Interviewer: Which surface of the FMN-binding protein MioC does this minibinder cover?

Designer: It covers a helix bearing glutamates and a tyrosine, and the loops beside it. Two binder helices and the binder's tail make the contacts.

Interviewer: The target's sequence is: MSSIQVIAGSMLGSSEYVAEAAADVLETAGHDVQLHLKPVFDELPVEGQIWLICTSTSGTGELPDNIKTFAENVDDTNKDLSTLKFAIIGLGDSSYVDSYCHGALIMETLLLSKNSQQIVDKFLIDARETDSEAEDKAEDWVQENIGKF

The starting binder's sequence is: NEEEELKEIENRIEILKEYYDKIIKLLDYYIEKKKEEDPELIKEVTKEIKELKKLFDKFSKKPTKESIKEMKEVNKKLLKILRRLRGGEYEYD

This is the structural model for those sequences.
Amino acid sequence: MSSIQVIAGSMLGSSEYVAEAAADVLETAGHDVQLHLKPVFDELPVEGQIWLICTSTSGTGELPDNIKTFAENVDDTNKDLSTLKFAIIGLGDSSYVDSYCHGALIMETLLLSKNSQQIVDKFLIDARETDSEAEDKAEDWVQENIGKF
Amino acid sequence: NEEEELKEIENRIEILKEYYDKIIKLLDYYIEKKKEEDPELIKEVTKEIKELKKLFDKFSKKPTKESIKEMKEVNKKLLKILRRLRGGEYEYD
Repeated sequence: MSSIQVIAGSMLGSSEYVAEAAADVLETAGHDVQLHLKPVFDELPVEGQIWLICTSTSGTGELPDNIKTFAENVDDTNKDLSTLKFAIIGLGDSSYVDSYCHGALIMETLLLSKNSQQIVDKFLIDARETDSEAEDKAEDWVQENIGKF
Repeated sequence: NEEEELKEIENRIEILKEYYDKIIKLLDYYIEKKKEEDPELIKEVTKEIKELKKLFDKFSKKPTKESIKEMKEVNKKLLKILRRLRGGEYEYD
């Protein structure tokens, strides 16, 4: 069983609900899970950790405000992040072709630049798809990939 | 323990209020922007927003897990209205 830090990047709440749903599935699977709705990098453990980042896209391709400083601190750190494992759930709207899920892409690119280990391909949730709630899609994806966590 | 659980509930309600305030500000902006263009739509959504505001206020005063669930549902419904008014002009959260 793993130690998992679930990190939500949200302006208006949708990614937070997705993060909570994913965290619930991981806890039910027996993992040690901590949810961060206002993440502070210096307070997050790195050693032996999996980070699950659930983030939307704000503006025309920016990170949500609540994780901008977090991402800057990750970028600026002199800590060795090469043993950190991570996964990403991105929320976006496919009508914004040039910026669709760019928040997720920013976080993916950042952590890869720190040599962190991506455990599964990022999952993208399109707000234009109305067949089920974003939370349900995130739950299904975590269940399908539970062996990666 | 019950004291730690109540504090967590209150923190979650505060975060939901922050989202609500942002959503309302955006709704007010787009209602004013679209007022002349589609007055029937604005009339419809204004009525719906008024009812959703009443529900949000009611549940925001009760620090329970049920209130958190209800406030989330109100914010989700307000976000759907916001998306209708924006017409997909900018990002979705």

How is each change judged?

Designer: Its effect is inferred from a predicted complex, so structures and outcomes alike are computed rather than measured.

Interviewer: Take glutamine in place of the binder's Asp93, which hydrogen-bonds to target Ser56 and the backbone of Met11 and Leu12. Is this mutant a weaker or stronger partner?

Designer: Stronger, the prediction says, and it becomes the working design. The binder shifts, Gln93 finds no lasting partner, and the tail loses its packing against target Thr57 and Ser14. The contacts don't explain the gain.

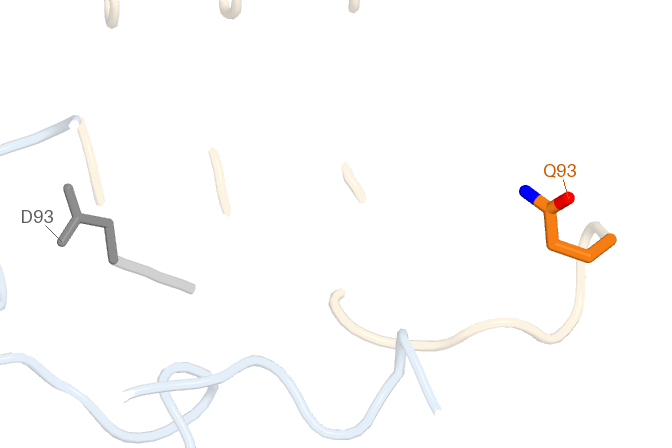
Glutamine (orange) in place of binder Asp93 (gray), with the old binder laid onto the new pose; target residues, blue elsewhere, are too distant to appear. Only one of the repeated predictions is pictured each time, with dashes for its possible hydrogen bonds; the description keeps to bonds found in a majority of the models.

Interviewer: Binder Asn75, in the third helix, grazes target Tyr17. How does tyrosine in its place change affinity?

Designer: It lowers predicted affinity sharply, and no reliable binding position emerges. There may be too little room for a second ring beside the target's.

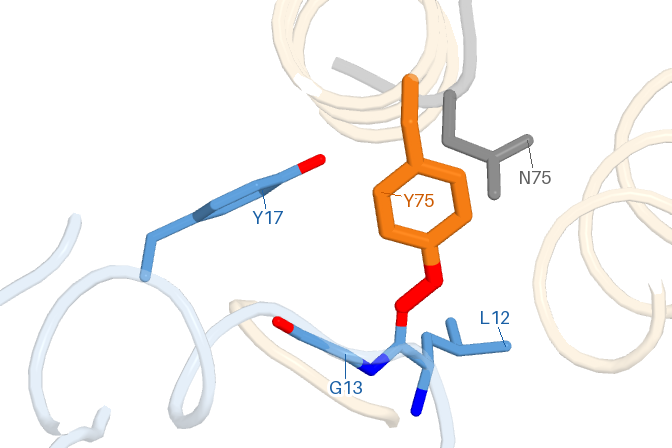
Tyrosine in place of binder Asn75, with target Leu12, Gly13 and Tyr17.

Interviewer: Binder Lys72 rests against target Tyr17 and forms a salt bridge with Glu20. With isoleucine in its place, would the mutant bind less well than the working design?

Designer: No, it is predicted to bind better, so the change stays. Ile72 keeps the tyrosine contact and gives up the salt bridge. A compact hydrophobic side chain may suit that ring well enough to outweigh the loss.

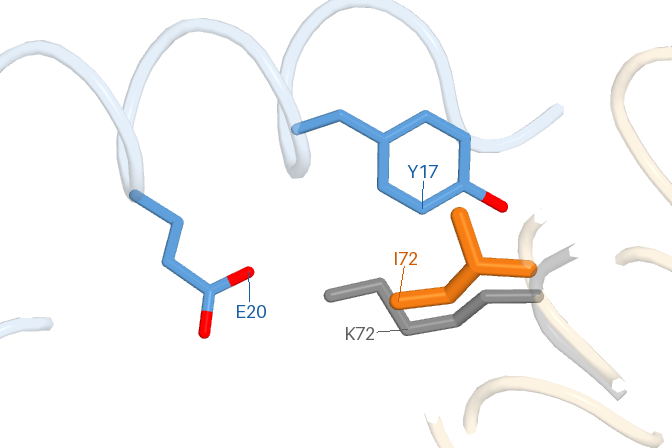
Isoleucine in place of binder Lys72, with target Tyr17 and Glu20.

Interviewer: Binder Leu26 and Leu79 both touch target Leu12. Is binding enhanced by lysine in place of Leu26 together with isoleucine in place of Leu79?

Designer: No, predicted binding is greatly diminished, and the binder's placement becomes uncertain. Either a new charge or different branching could disturb the hydrophobic cluster around that target leucine, and this mutant can't separate them.

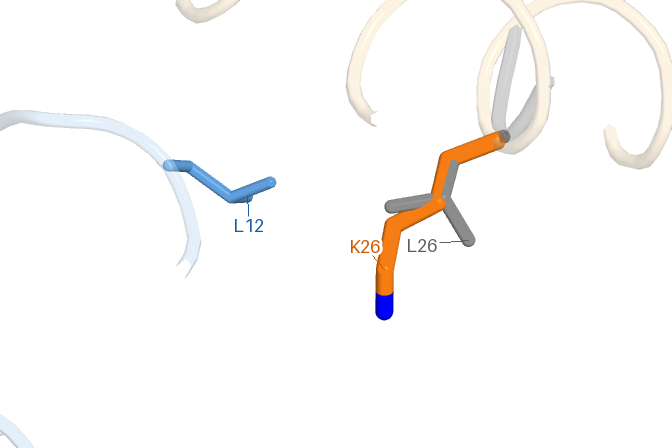
Lysine in place of binder Leu26, laid onto the earlier pose beside target Leu12.

Interviewer: Is proline in place of binder Arg83, which only brushes target Ala127, likely to strengthen binding?

Designer: No, it is expected to weaken it greatly, with no dependable complex. Proline lacks the backbone hydrogen that a helix uses, so the harm may come from distorting the binder's third helix.

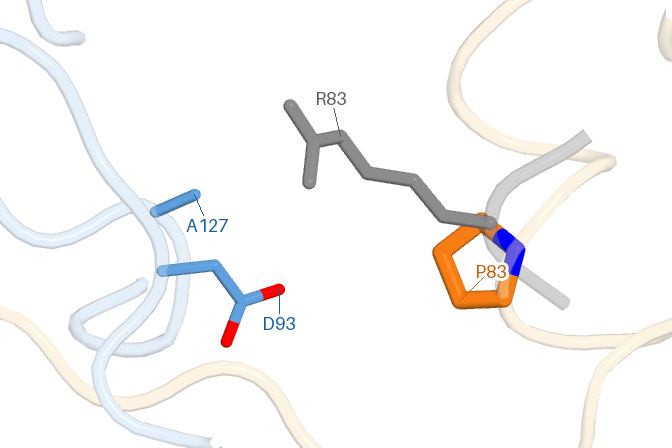
Proline in place of binder Arg83, laid onto the earlier pose near target Asp93 and Ala127.

Interviewer: The binder's Tyr92 now lightly touches target Thr57 and Tyr96. Does histidine in its place make a weaker or stronger partner?

Designer: Apparently neither, as modelled, so tyrosine stays. Histidine just skims target Ser58 and Gly59, and probably neither ring contributes much in this arrangement.

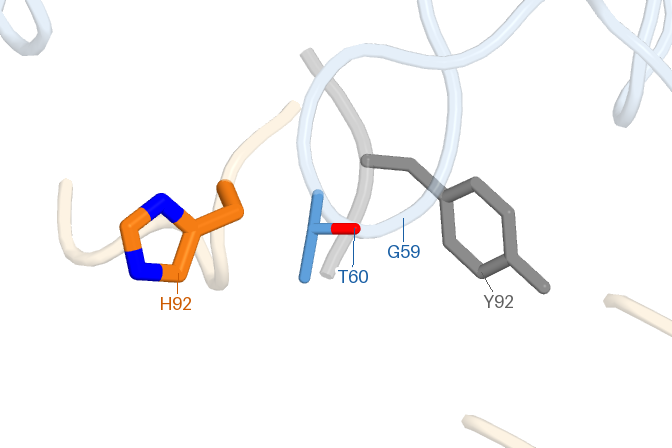
Histidine in place of binder Tyr92, with target Gly59 and Thr60 and the old binder laid onto the new pose.

Interviewer: How does phenylalanine in place of binder Lys22, which lies against target Leu12, change affinity?

Designer: Computed affinity falls steeply, and the binder has no clear placement. Lysine's flexible carbon chain can lie along a leucine while its charge stays in water, and a rigid ring may not fit the same space.

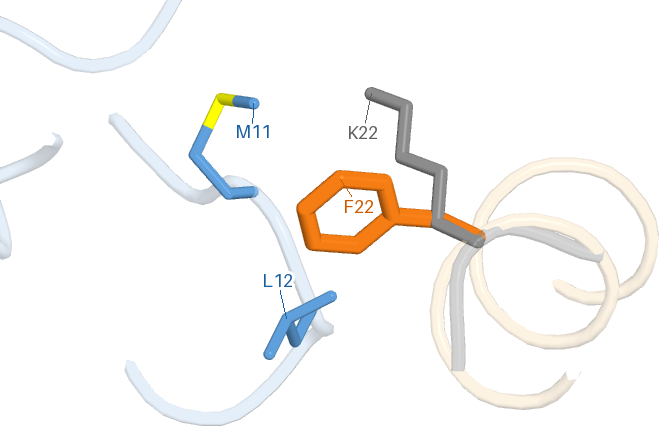
Phenylalanine in place of binder Lys22, laid onto the earlier pose with target Met11 and Leu12.

Interviewer: Binder Lys76 touches target Tyr17 and pairs with Glu135, while binder Glu91 grazes target Ser58, Gly59 and Tyr96. Would a mutant with alanine in place of Lys76 and histidine in place of Glu91 bind less well?

Designer: Yes, far less well in the prediction, which yields no trustworthy arrangement. Losing the lysine's packing and salt bridge is a plausible cause, but the histidine could also contribute.

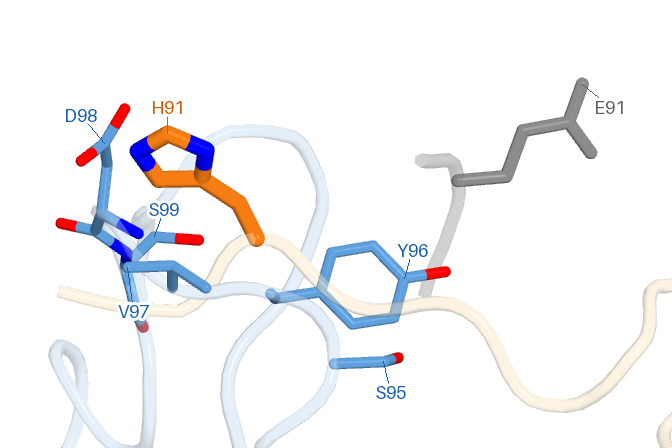
Histidine in place of binder Glu91, laid onto the earlier pose near target Tyr96, Asp98 and Ser99.

Interviewer: Binder Arg12 forms salt bridges with target Glu16 and Glu20 and touches Leu37. Is binding enhanced by glutamate in its place?

Designer: No, modelled binding is severely diminished, and the complex is left uncertain. An acid facing two acids probably turns attraction into repulsion.

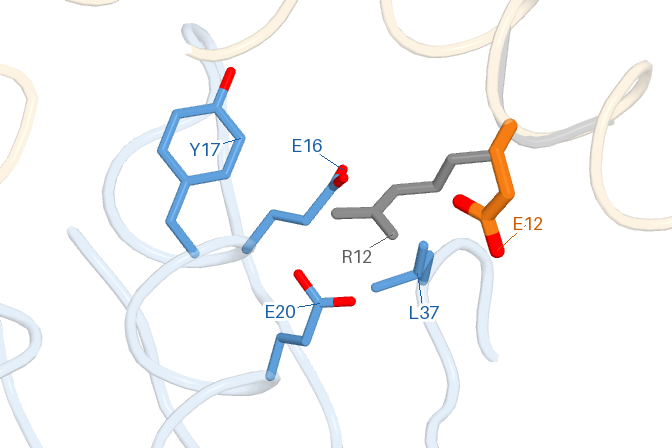
Glutamate in place of binder Arg12, laid onto the earlier pose with target Glu16, Glu20 and Leu37.

Interviewer: Binder Tyr19 covers target Ser10 through Gly13 and hydrogen-bonds to Glu16, while binder Tyr90 hardly reaches target Tyr96. Is aspartate in place of Tyr19, with serine in place of Tyr90, likely to strengthen binding?

Designer: Yes, the predicted gain is large, and both changes enter the working design. Binder Ser90 hydrogen-bonds to the target's Asp93. Binder Arg86 and Glu89 gain hydrogen bonds to target Tyr96, and binder Glu91 meets target Leu12.

The binder's Asp19 also touches that leucine, but sits near the like charge of target Glu16, which looks unfavorable. Smaller side chains may let the tail settle into the target's loops, though neither change can take the credit alone.

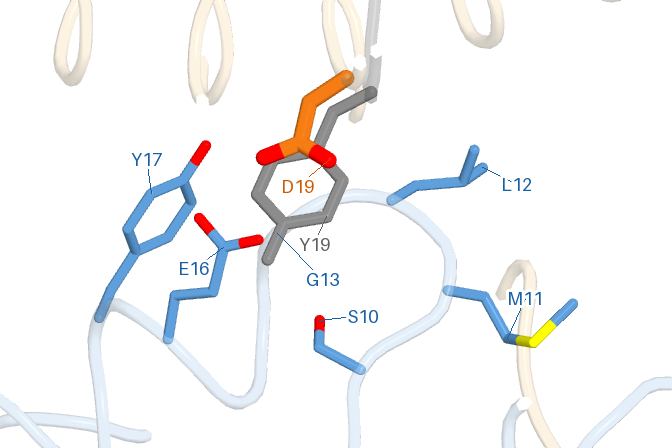
Aspartate in place of binder Tyr19, with target Ser10 through Gly13, Glu16 and Tyr17.

Interviewer: Binder Gln93 now makes backbone hydrogen bonds with target Thr57, Asp93 and Cys101, and further ones to Gly59 and Ser99. Suppose glutamate goes in its place, with tyrosine in place of binder Asp19, beside target Leu12. Is that a weaker or stronger partner?

Designer: Weaker, by the prediction. Tyr19 regains its old contacts, but the binder shifts and its Glu93 bonds instead to the target's Ser10 loop and Ser56. Binder Arg86 and Glu89 lose their hydrogen bonds to target Tyr96. The acid may draw the tail to a less useful site, though the restored tyrosine could matter too.

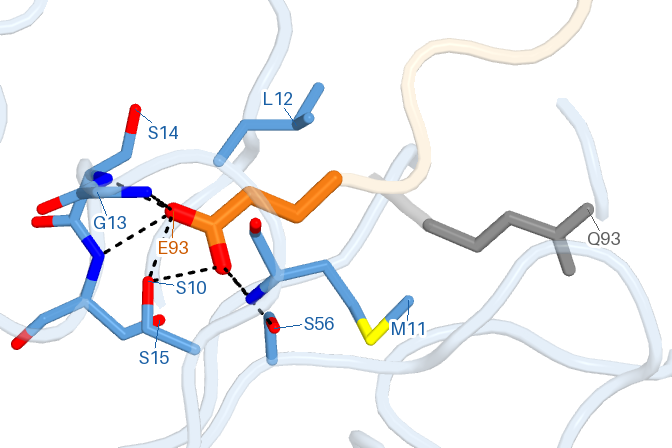
Glutamate in place of binder Gln93, with target Ser10 through Ser15 and Ser56 and the old binder laid onto the new pose.

Interviewer: How does aspartate in place of binder Ser90, the hydrogen-bonding partner of target Asp93, change affinity?

Designer: It probably lowers it, going by the prediction. Asp90 makes only glancing contact with target Tyr96, and binder Glu89 and Glu91 lose their hydrogen bonds, although binder Lys76 gains contact with target Asp131. The target's Asp93 probably repels an acid where it accepts a small hydroxyl.

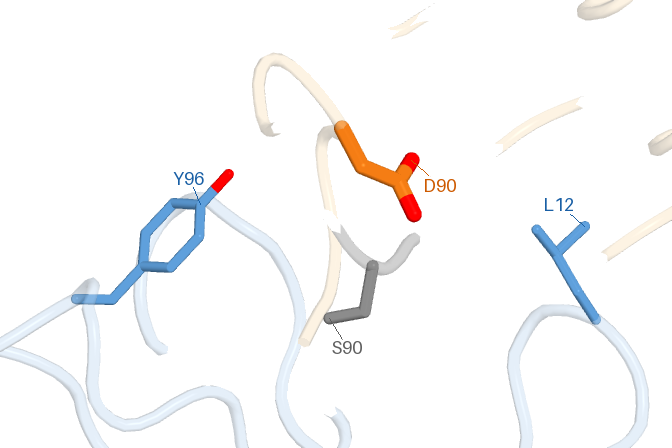
Aspartate in place of binder Ser90, with target Leu12 and Tyr96 and the old binder laid onto the new pose.

Interviewer: Besides its hydrogen bonds, binder Gln93 nestles against target Thr57, Gly59, Tyr96 and Ser99. Would a mutant with glycine in its place bind less well?

Designer: Yes, much less well, as computed. Glycine holds no lasting contact, and binder Glu89 and Ser90 lose their hydrogen bonds to target Tyr96 and Asp93. Glutamine seems to anchor the tail, which a flexible residue without a side chain would struggle to do.

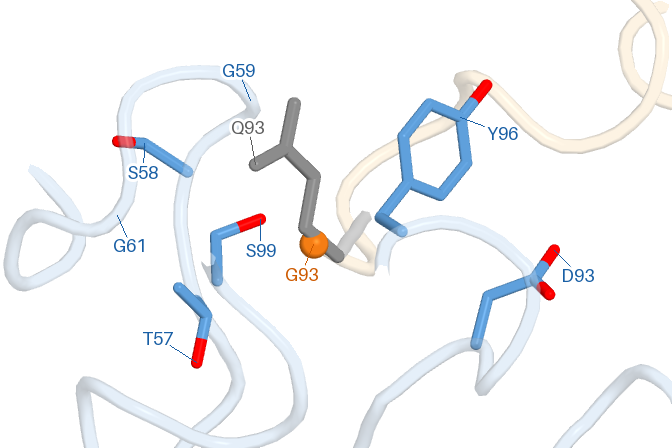
Glycine in place of binder Gln93, with target Thr57, Gly59, Asp93, Tyr96 and Ser99.

Interviewer: Binder Tyr92 now sits among target Ser14, Ser56, Leu91, Gly92 and Ala127, while binder Ser90 holds target Asp93. Is binding enhanced by glutamine in place of Ser90 and leucine in place of Tyr92?

Designer: No, it is expected to be greatly diminished. The binder shifts, neither new residue keeps a partner, and binder Gln93 lets go of target Thr57. The tail's fit may depend on the short hydroxyl, the broad ring or both.

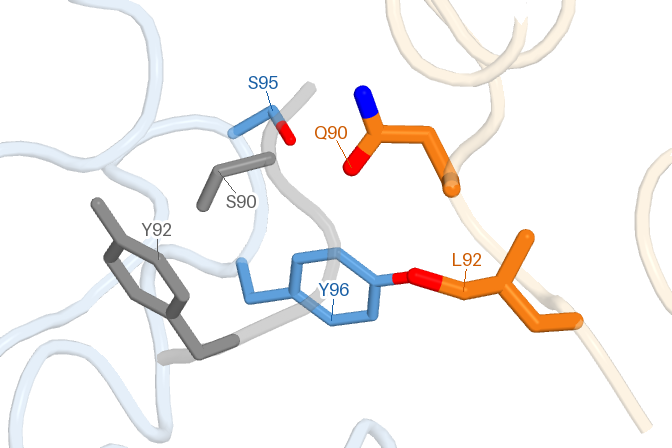
Leucine in place of binder Tyr92 and glutamine in place of Ser90, with target Ser95 and Tyr96 and the old binder laid onto the new pose.

Interviewer: Is glutamate in place of binder Lys22, still against target Leu12, likely to strengthen binding?

Designer: No, it is predicted to weaken it. Glutamate touches the same leucine, so the contacts alone give no reason. Charge may matter, since binder Glu18 and Asp19 lie a helical turn away and the target is acidic nearby.

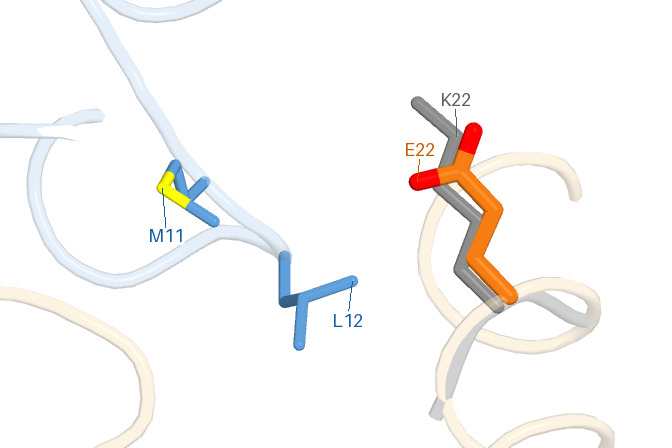
Glutamate in place of binder Lys22, with target Met11 and Leu12.

Interviewer: With phenylalanine in place of binder Ile72, which leans on target Tyr17, is the mutant a weaker or stronger partner?

Designer: Far weaker, it appears from the prediction, with no convincing binding position. Since isoleucine does better here than either lysine or phenylalanine, size and shape probably matter as well as hydrophobicity.

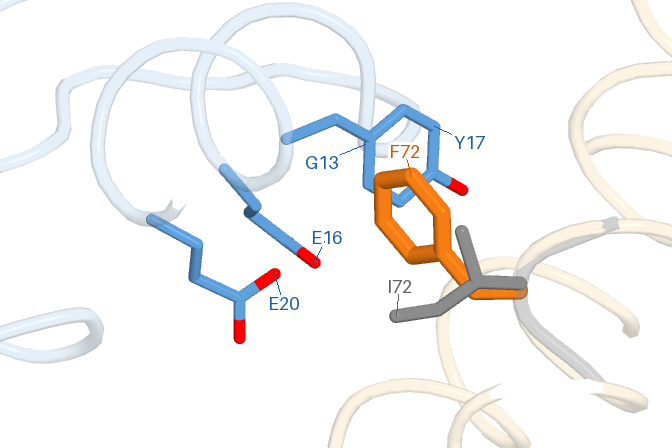
Phenylalanine in place of binder Ile72, laid onto the earlier pose with target Gly13, Glu16, Tyr17 and Glu20.

Interviewer: Which design comes out best overall?

Designer: The one with aspartate in place of Tyr19, isoleucine in place of Lys72, serine in place of Tyr90 and glutamine in place of Asp93. Its interface is confidently modelled, and it is predicted to bind far better than the starting binder.

Its sequence is: NEEEELKEIENRIEILKEDYDKIIKLLDYYIEKKKEEDPELIKEVTKEIKELKKLFDKFSKKPTKESIKEMIEVNKKLLKILRRLRGGESEYQ

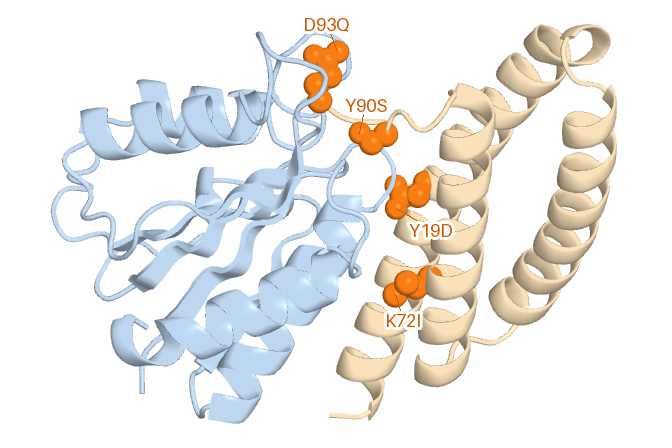
The whole final complex, with the target pale blue, the binder pale orange and the side chains that differ from the start as orange spheres.

Interviewer: So what does this target want from a binder?

Designer: Along the helices, the predictions favor close packing edged by complementary charges. Binder Lys22, Ile23, Leu26 and Leu79 surround target Leu12, binder Ile15 meets target Leu37 and Lys38, and a compact hydrophobe at binder position 72 suits target Tyr17. Binder Arg12 pairs with target Glu16 and Glu20, while binder Glu18, Lys76 and Lys80 pair with target Lys38, Glu135 and Glu133 respectively. Several of these contacts are never tested on their own.

In the binder's tail, they favor a small hydroxyl at 90 and a neutral amide at 93, with the ring of Tyr92 tucked between the target's loops. The evidence for that ring in its final site, and for binder Asp19, comes only from paired changes.

On the binder, they argue against acids at 12, 22, 90 and probably 93, bulky rings at 22, 72 and 75, proline at 83, and glycine at the tip of the tail.